A binder at this site had to suit a mixed surface: β-strands bordered by helices, with small hydrophobic side chains set among polar and charged ones. Covering such a surface displaces water, whose hydrogen bonds then need replacing. The target was a YbaB/EbfC family nucleoid-associated protein from a Saprospiraceae bacterium, and the binder was a nanobody. All structures and binding effects described here were computed, and none was measured.

Target sequence: MFGNFEEQQKEMEKKLKAITVHKASSENEINITMNASLEVENISIDLSKLDLTSSDQLEDLILVTMNEAIQQAQLAQAAESQKMLANMMPGGLGDLGKLFGQ

Starting nanobody: QVQLVESGGGLVQAGGSLRLSCAASGRTSGIYDMGWFRQAPGKEREIVGAISRSGRSTYYADSVRGRVTISRDYAQNTVYLQMNSLKPEDTAVYYCAAVLPREYYTKGDPDDYDYWGQGTQVTVSS

Folding the sequences together gives this model.
């Protein structure tokens, strides 16, 4: 049991890194991607949609969009971690998805 | 509205190297991440690796880790797959795929990719 714990954590991390979330600002001025291990994978900025006379607009868009991306990545992490925990247990937790939703 | 065309496939001896290219055309500004998949005869299509829009973040399947490198030329709308130390089990049709923006996707799930190329054959002889 304990001998496989490190292997299970490595498999969990691999699966979390395979899950990618995208969040964009309302007019697609910026786009942020993260994985479910809470790492930022990409930031894209469309300069043609920004007022470049000051940084205030861009800074505000990054703040809001990044926090939304983090929240979405945390939700994805929780969902995948719950699935993996359910799959590790004999029978009972593997059926929890059937009890809570279809 | 997006077309992906793979090239660079062919016959190579075990231990050799091959570089595949995937050229994207059409409305490419909407493409976010790109991936390489492969499908051997009688097997399901499987992930080889994926690369973020910026090219700074990569993901590789365990079966190819350390032997392949994905890179992206954003100005040319082209993604490359450099494969080294090729083995006969690497024989497959290799596909390029692209993801449009969406709430989330799983890099290794072919059903989550929006556009696909027609594929290029790679054959590794012993």
């Amino acid at each position: 049991m304990f001998g496989n714990f490190e292997e299970q954590q490595k498999e969990m991390e691999k699966k979390l890194k395979a899950i990618t979330v995208h969040k964009a600002s309302s007019e697609n001025e910026i786009n942020i991607t993260m994985n479910a291990s809470l790492e930022v994978e990409n930031i894209s900025i469309d300069l043609s949609k920004l007022d470049l006379t000051s940084s205030d607009q861009l800074e505000d868009l990054i703040l809001v969009t990044m926090n939304e991306a983090i929240q979405q990545a945390q939700l994805a992490q929780a969902a995948e971690s719950q699935k993996m925990l359910a799959n590790m247990m004999p029978g009972g937790l593997g059926d929890l998805g059937k009890l809570f939703g279809q | 509205q997006v077309q992906l065309v793979e090239s660079g496939g062919g016959l190579v001896q075990a231990g050799g190297s091959l570089r595949l290219s995937c050229a994207a055309s059409g409305r490419t500004s909407g493409i976010y991440d790109m991936g390489w998949f492969r499908q051997a005869p009688g097997k399901e299509r499987e992930i080889v690796g994926a690369i973020s829009r910026s090219g700074r973040s990569t993901y590789y399947a365990d079966s190819v880790r350390g032997r392949v490198t994905i890179s992206r030329d954003y100005a040319q709308n082209t993604v490359y797959l450099q494969m080294n130390s090729l083995k006969p089990e690497d024989t497959a049709v290799y596909y390029c795929a692209a993801v449009l923006p969406r709430e989330y996707y799983t890099k290794g799930d072919p059903d989550d990719y929006d556009y696909w190329g027609q594929g290029t054959q790679v054959t590794v002889s012993s």

Numbering runs sequentially along each chain rather than by an antibody scheme. Each round edited the baseline, the best nanobody up to that point.

## Round 1: Arg102 and Lys107

CDR3 received serine in place of Arg102, which grazed target His22, and aspartate in place of Lys107. That lysine hydrogen-bonded to target Lys17, Ala18 and Thr20 and formed a salt bridge with Glu41. The predicted binding outlook was strongly negative. No reliable pose emerged, plausibly because aspartate would repel target Glu41.

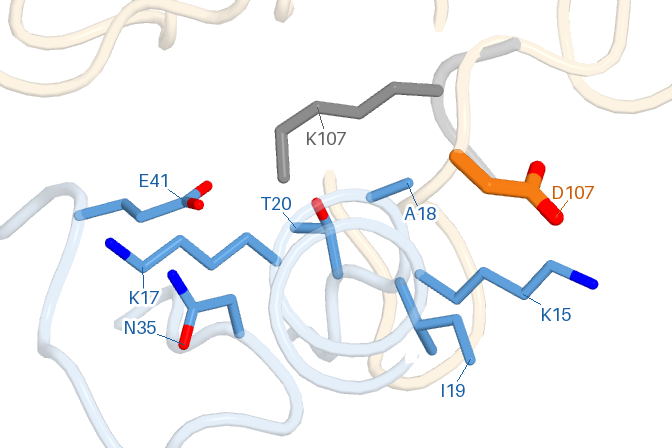
Aspartate (orange) in place of Lys107 (gray), overlaid on the earlier pose near target Thr20 and Glu41 (blue). The close-ups each come from a single predicted structure, whose polar contacts are dashed; a bond that most other predictions lack is treated as absent in the text.

## Round 2: Met34 and Thr106

Arginine went in place of Met34, a CDR1 residue without steady target contact, and asparagine in place of Thr106, which brushed target Ala18 and Ile19. Predicted affinity rose, and this became the baseline. Arg34 also lacked steady contact, but Asn106 packed against target Ile19 and binder Tyr32 gained a hydrogen bond to target His22. Binder Ser54 and Tyr104 each lost a contact. Closer packing may have helped, although neither edit was tested alone.

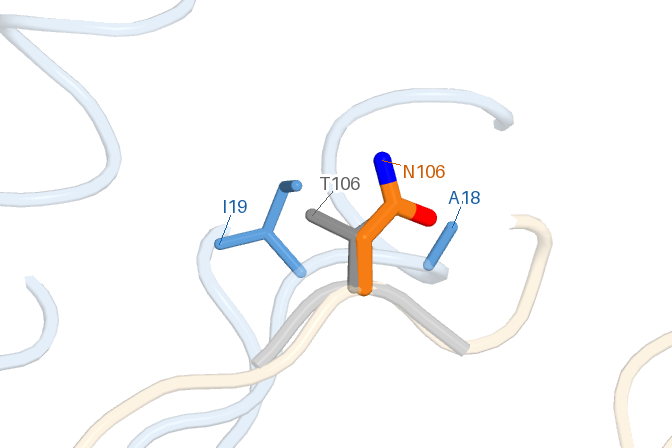
Asparagine in place of Thr106, near target Ala18 and Ile19.

## Round 3: Ser54 and Asn106

The edits were asparagine in place of CDR2's Ser54, whose backbone hydrogen-bonded to target Asn42, and phenylalanine in place of Asn106, beside target Ile19. The model suggested much weaker binding. It found no convincing pose, so either larger side chain may have crowded the interface.

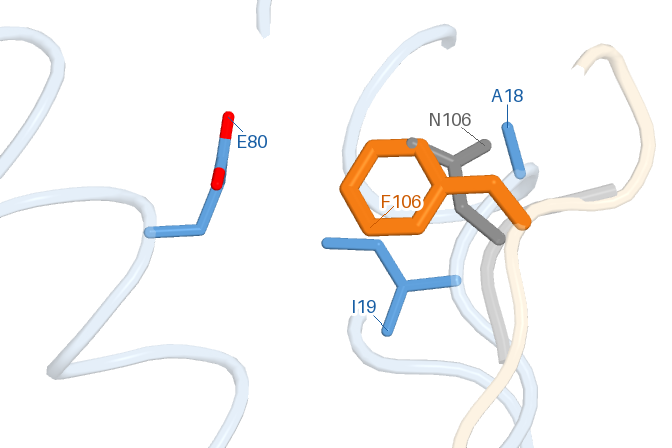
Phenylalanine in place of Asn106, near target Ala18, Ile19 and Glu80.

## Round 4: Tyr32 and Glu103

Phenylalanine went in place of Tyr32, and aspartate in place of Glu103. Both old residues hydrogen-bonded to target His22, the glutamate through its backbone. Expected binding was about unchanged, so the baseline stayed. Phe32 lost its hydrogen bond but packed on target His22 and Thr33, while Asp103 kept the backbone bond. The ring apparently mattered more than its hydroxyl.

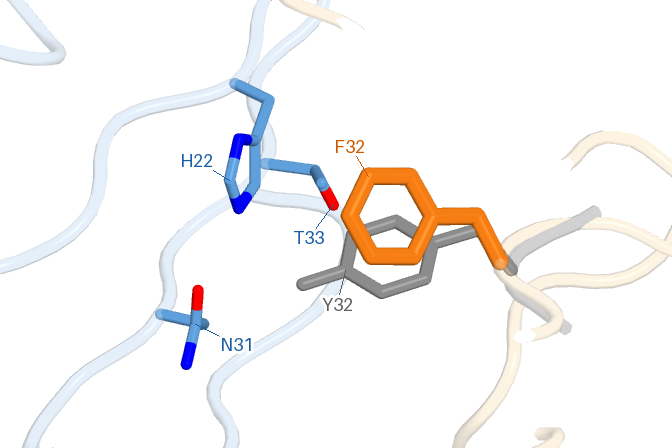
Phenylalanine in place of Tyr32, near target His22, Asn31 and Thr33.

## Round 5: Tyr59 and Lys107

This round put glutamate in place of Tyr59, which lay against target Lys17 and Ala18, and tryptophan in place of Lys107, the partner of target Glu41. Predicted affinity fell sharply. No dependable pose was found, perhaps because aromatic packing and a salt bridge were removed together.

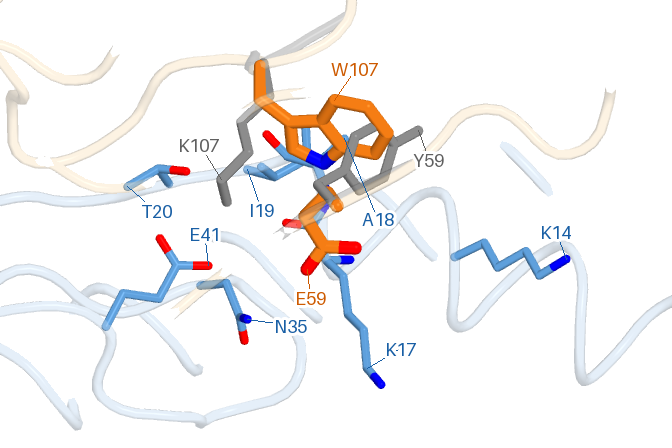
Glutamate in place of Tyr59 and tryptophan in place of Lys107, overlaid on the earlier pose near target Lys17, Ala18 and Glu41.

## Round 6: Tyr104 and Tyr105

Arginine went in place of Tyr104, which packed on target Ile19, and tryptophan in place of Tyr105, which packed on target Thr20 and paired with its backbone. The variant was expected to bind far less tightly. It adopted a different pose, with Arg104 reaching target Ser26 and Glu29 and Trp105 making no steady contact. The new polar contacts apparently could not make up for the lost strand pairing.

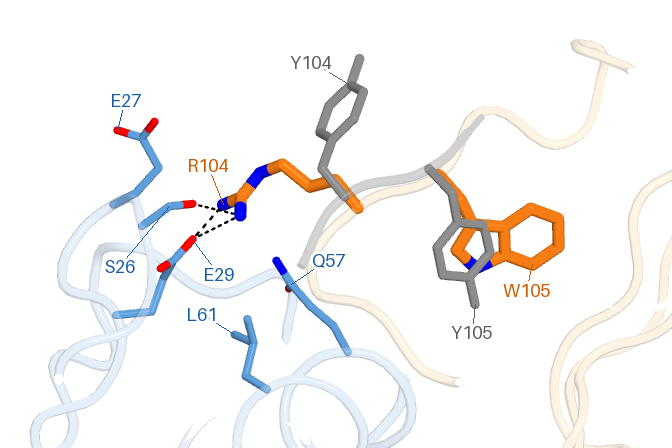
Arginine in place of Tyr104 and tryptophan in place of Tyr105, near target Ser26 and Glu29, with the baseline overlaid on the variant's pose.

## Round 7: Tyr59 and Gly108

The edits were isoleucine in place of Tyr59, against target Lys17 and Ala18, and proline in place of Gly108, which skimmed Ala18. The computed outlook was much poorer. No pose was trustworthy. Isoleucine lacks the flat ring, and proline may have distorted the backbone beside binder Lys107.

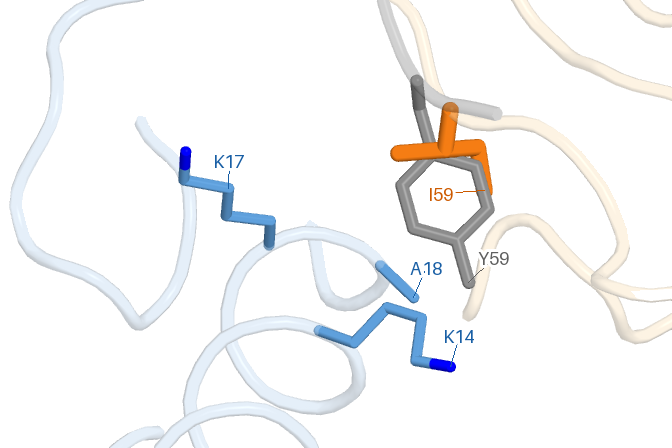
Isoleucine in place of Tyr59, near target Lys14, Lys17 and Ala18.

## Round 8: Arg102 and Glu103

Tyrosine went in place of Arg102, at the edge of target His22, and glutamine in place of Glu103, backbone-bonded to that histidine. Predicted affinity went down. Both contacts survived, and binder Asp62 even moved clear of the like charge on target Glu11, so the contacts did not explain the decline.

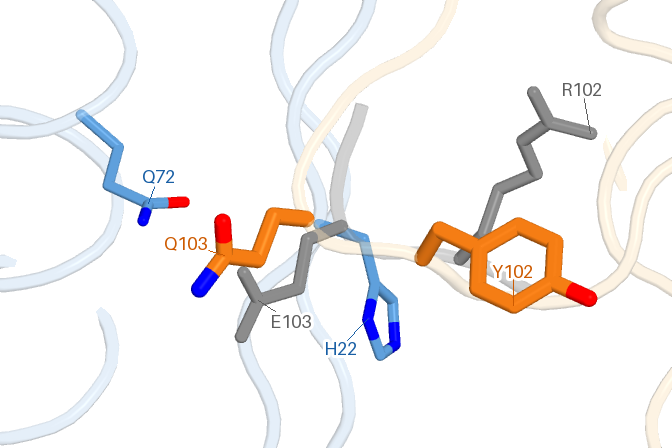
Tyrosine in place of Arg102 and glutamine in place of Glu103, near target His22 and Gln72.

## Round 9: Tyr104 and Asn106

This round put isoleucine in place of Tyr104 and threonine in place of Asn106, both of which had packed on target Ile19. The model suggested equally tight binding, and the baseline stayed. Ile104 covered target Ile19 and Val21, while Thr106 rested on Ala18. An aliphatic side chain seemed an adequate match for this hydrophobic patch.

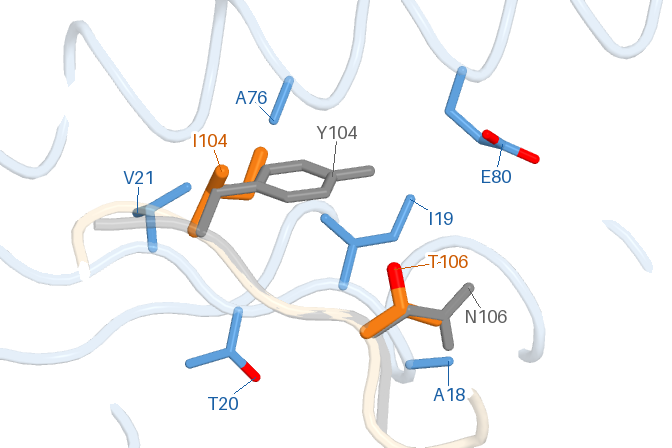
Isoleucine in place of Tyr104 and threonine in place of Asn106, near target Ala18, Ile19 and Val21.

## Round 10: Ser57 and Tyr105

Aspartate went in place of Ser57, which touched target Glu41, and phenylalanine in place of Tyr105, on target Thr20. The predicted outlook worsened greatly. No credible pose remained. Repulsion from target Glu41 was a plausible cause, though the missing tyrosine hydroxyl may also have counted.

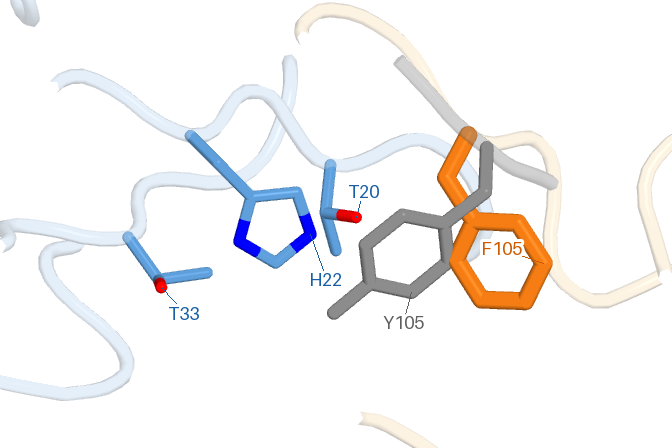
Phenylalanine in place of Tyr105, near target Thr20, His22 and Thr33.

## Round 11: Glu103 and Asn106

The edits were tryptophan in place of Glu103, paired with the backbone of target His22, and leucine in place of Asn106, against target Ile19. Computed affinity dropped steeply. The model settled on no firm pose, perhaps because two polar loop residues had become hydrophobic, one of them very bulky.

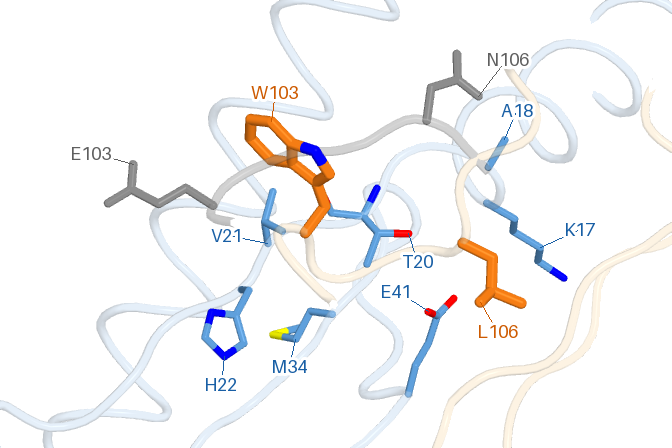
Tryptophan in place of Glu103 and leucine in place of Asn106, overlaid on the earlier pose near target Ala18, Thr20 and His22.

## Round 12: Tyr32 and Asn106

Tryptophan went in place of Tyr32, which lay on target His22, and leucine again in place of Asn106, next to target Ile19. Binding was expected to be far weaker. The pose was again uncertain. Leu106, shared with the previous round, was a natural suspect, but the larger ring could also have interfered.

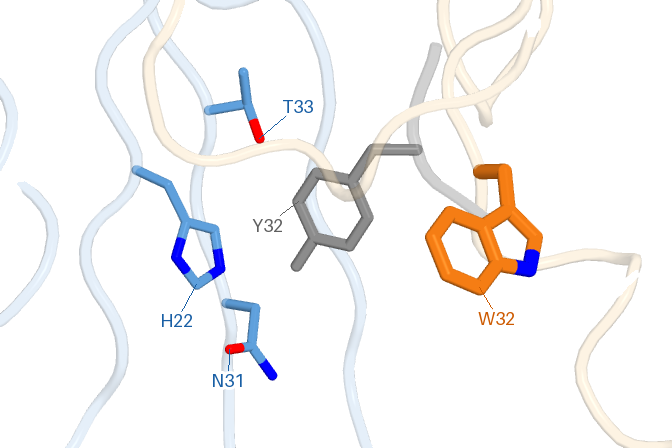
Tryptophan in place of Tyr32, overlaid on the earlier pose near target His22, Asn31 and Thr33.

## Round 13: Ser57 and Tyr105

This round put valine in place of Ser57, beside target Glu41, and isoleucine in place of Tyr105, on target Thr20. The modelled outlook was strongly negative. No reliable pose appeared. Both positions had lost a hydroxyl and gained a branched hydrocarbon, which may have suited these polar neighbours poorly.

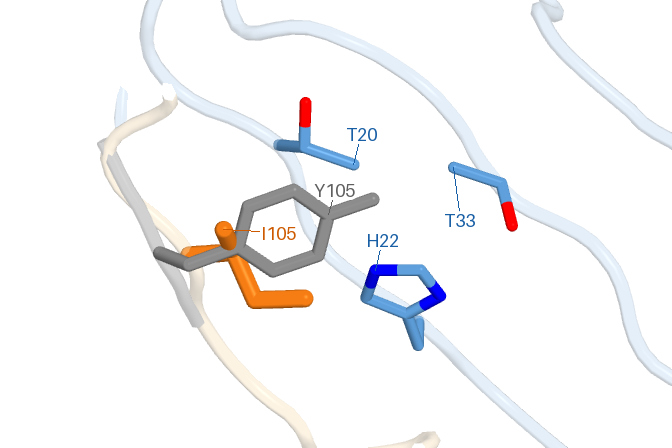
Isoleucine in place of Tyr105, near target Thr20, His22 and Thr33.

## Round 14: Tyr105 and Asn106

Histidine went in place of Tyr105 and serine in place of Asn106, which had packed on target Thr20 and Ile19 respectively. Predicted affinity declined. His105 kept the Thr20 contacts and hydrogen-bonded to target His22, but binder Tyr32 lost its own bond there. Ser106 only grazed the target, and binder Tyr104 shifted from target Ile19 to Val21. Thinner coverage of Ile19 may have outweighed the gains, which included a restored hydrogen bond from binder Ser54.

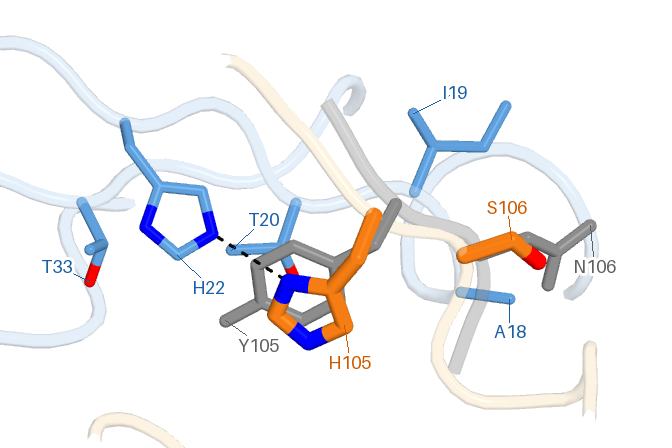
Histidine in place of Tyr105 and serine in place of Asn106, near target Ile19, Thr20 and His22.

## Round 15: Glu103 and Lys107

The edits were asparagine in place of Glu103, backbone-bonded to target His22, and arginine in place of Lys107, salt-bridged to target Glu41. The model indicated much looser binding. It offered no dependable pose even though position 107 stayed positive. Lysine's compact tip may have fitted where arginine's could not, but Asn103 could not be ruled out.

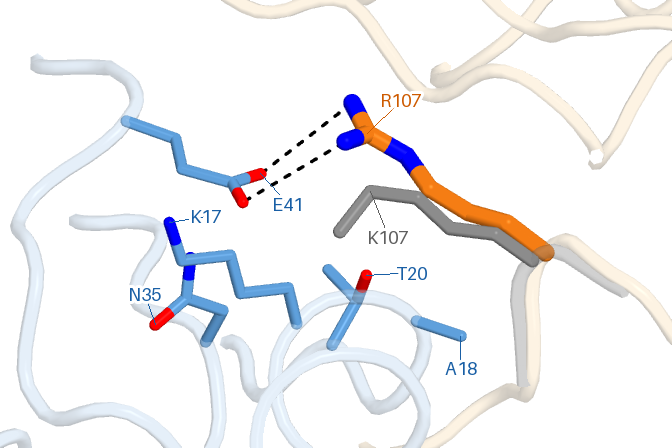
Arginine in place of Lys107, near target Lys17, Thr20 and Glu41.

## Round 16: Leu100 and Arg102

Valine went in place of Leu100, which had no steady target contact, and proline in place of Arg102, which brushed target His22. The predicted outlook was positive, and this became the baseline. Neither new residue added a contact, but binder Pro101 now packed on target His22 and binder Glu103 formed a salt bridge with target Lys23. Binder Tyr32 gave up its hydrogen bond and gained packing on target Asn42. The edits may have held CDR3 in a better-fitting shape.

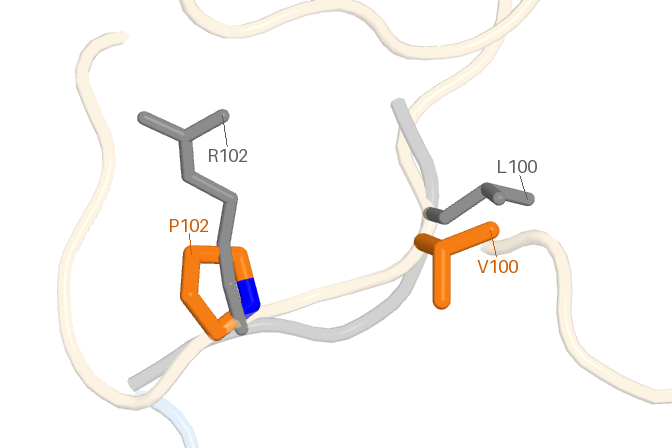
Valine in place of Leu100 and proline in place of Arg102, with no target residue near enough to show.

## Round 17: Gly30 and Tyr104

This round put serine in place of Gly30, a CDR1 residue without steady target contact, and arginine in place of Tyr104, then packed on target Ile19 and Ala76. Predicted affinity went up, and both edits were kept. Ser30 made no steady contact, while Arg104 retained the packing, presumably through its hydrocarbon stem. The contacts left the gain unexplained. Its tolerance of Arg104 pointed to Trp105 as the trouble in round 6, although the baseline had since changed.

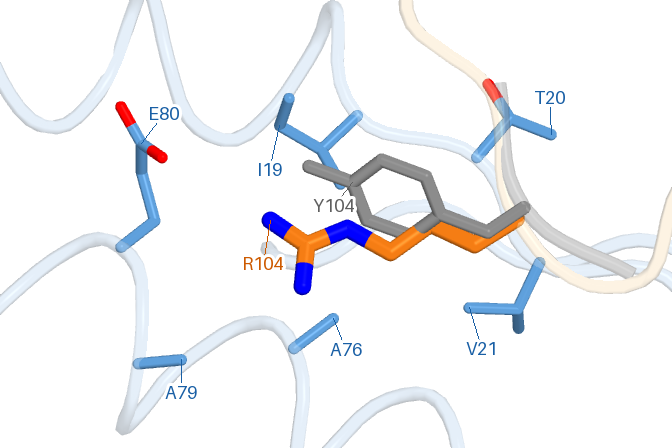
Arginine in place of Tyr104, near target Ile19, Val21, Ala76 and Glu80.

The best design overall carried Ser30, Arg34, Val100, Pro102, Arg104 and Asn106. It was predicted to bind far better than the starting nanobody, with moderate confidence in its interface.

Final nanobody: QVQLVESGGGLVQAGGSLRLSCAASGRTSSIYDRGWFRQAPGKEREIVGAISRSGRSTYYADSVRGRVTISRDYAQNTVYLQMNSLKPEDTAVYYCAAVVPPERYNKGDPDDYDYWGQGTQVTVSS

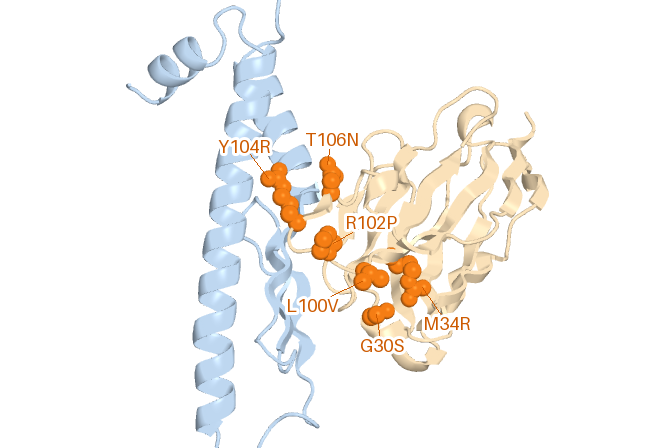
The final complex, with the target pale blue, the binder pale orange and the changed side chains as orange spheres.

The predictions favored a CDR3 lying along the target strand, with binder positions 103, 105 and 107 backbone-bonded to target His22, Thr20 and Ala18. They favored lysine at 107 for target Glu41, tyrosine at 105, and an acid at 103, where glutamate could reach target Lys23. Position 104 accepted tyrosine, isoleucine or arginine over target Ile19, while 106 suited modest polar residues such as asparagine or threonine. Valine at 100 and proline at 102 were favored as a pair.

Outside CDR3, the models favored tyrosine or phenylalanine at binder position 32 against target His22, tyrosine at 59 against target Lys17 and Ala18, and small serines at 54 and 57 beside target Glu41 and Asn42. They argued against acids facing target Glu41, large hydrophobes at 106, and tryptophan at any position where it was tried. Because edits came in pairs, each preference remained an inference.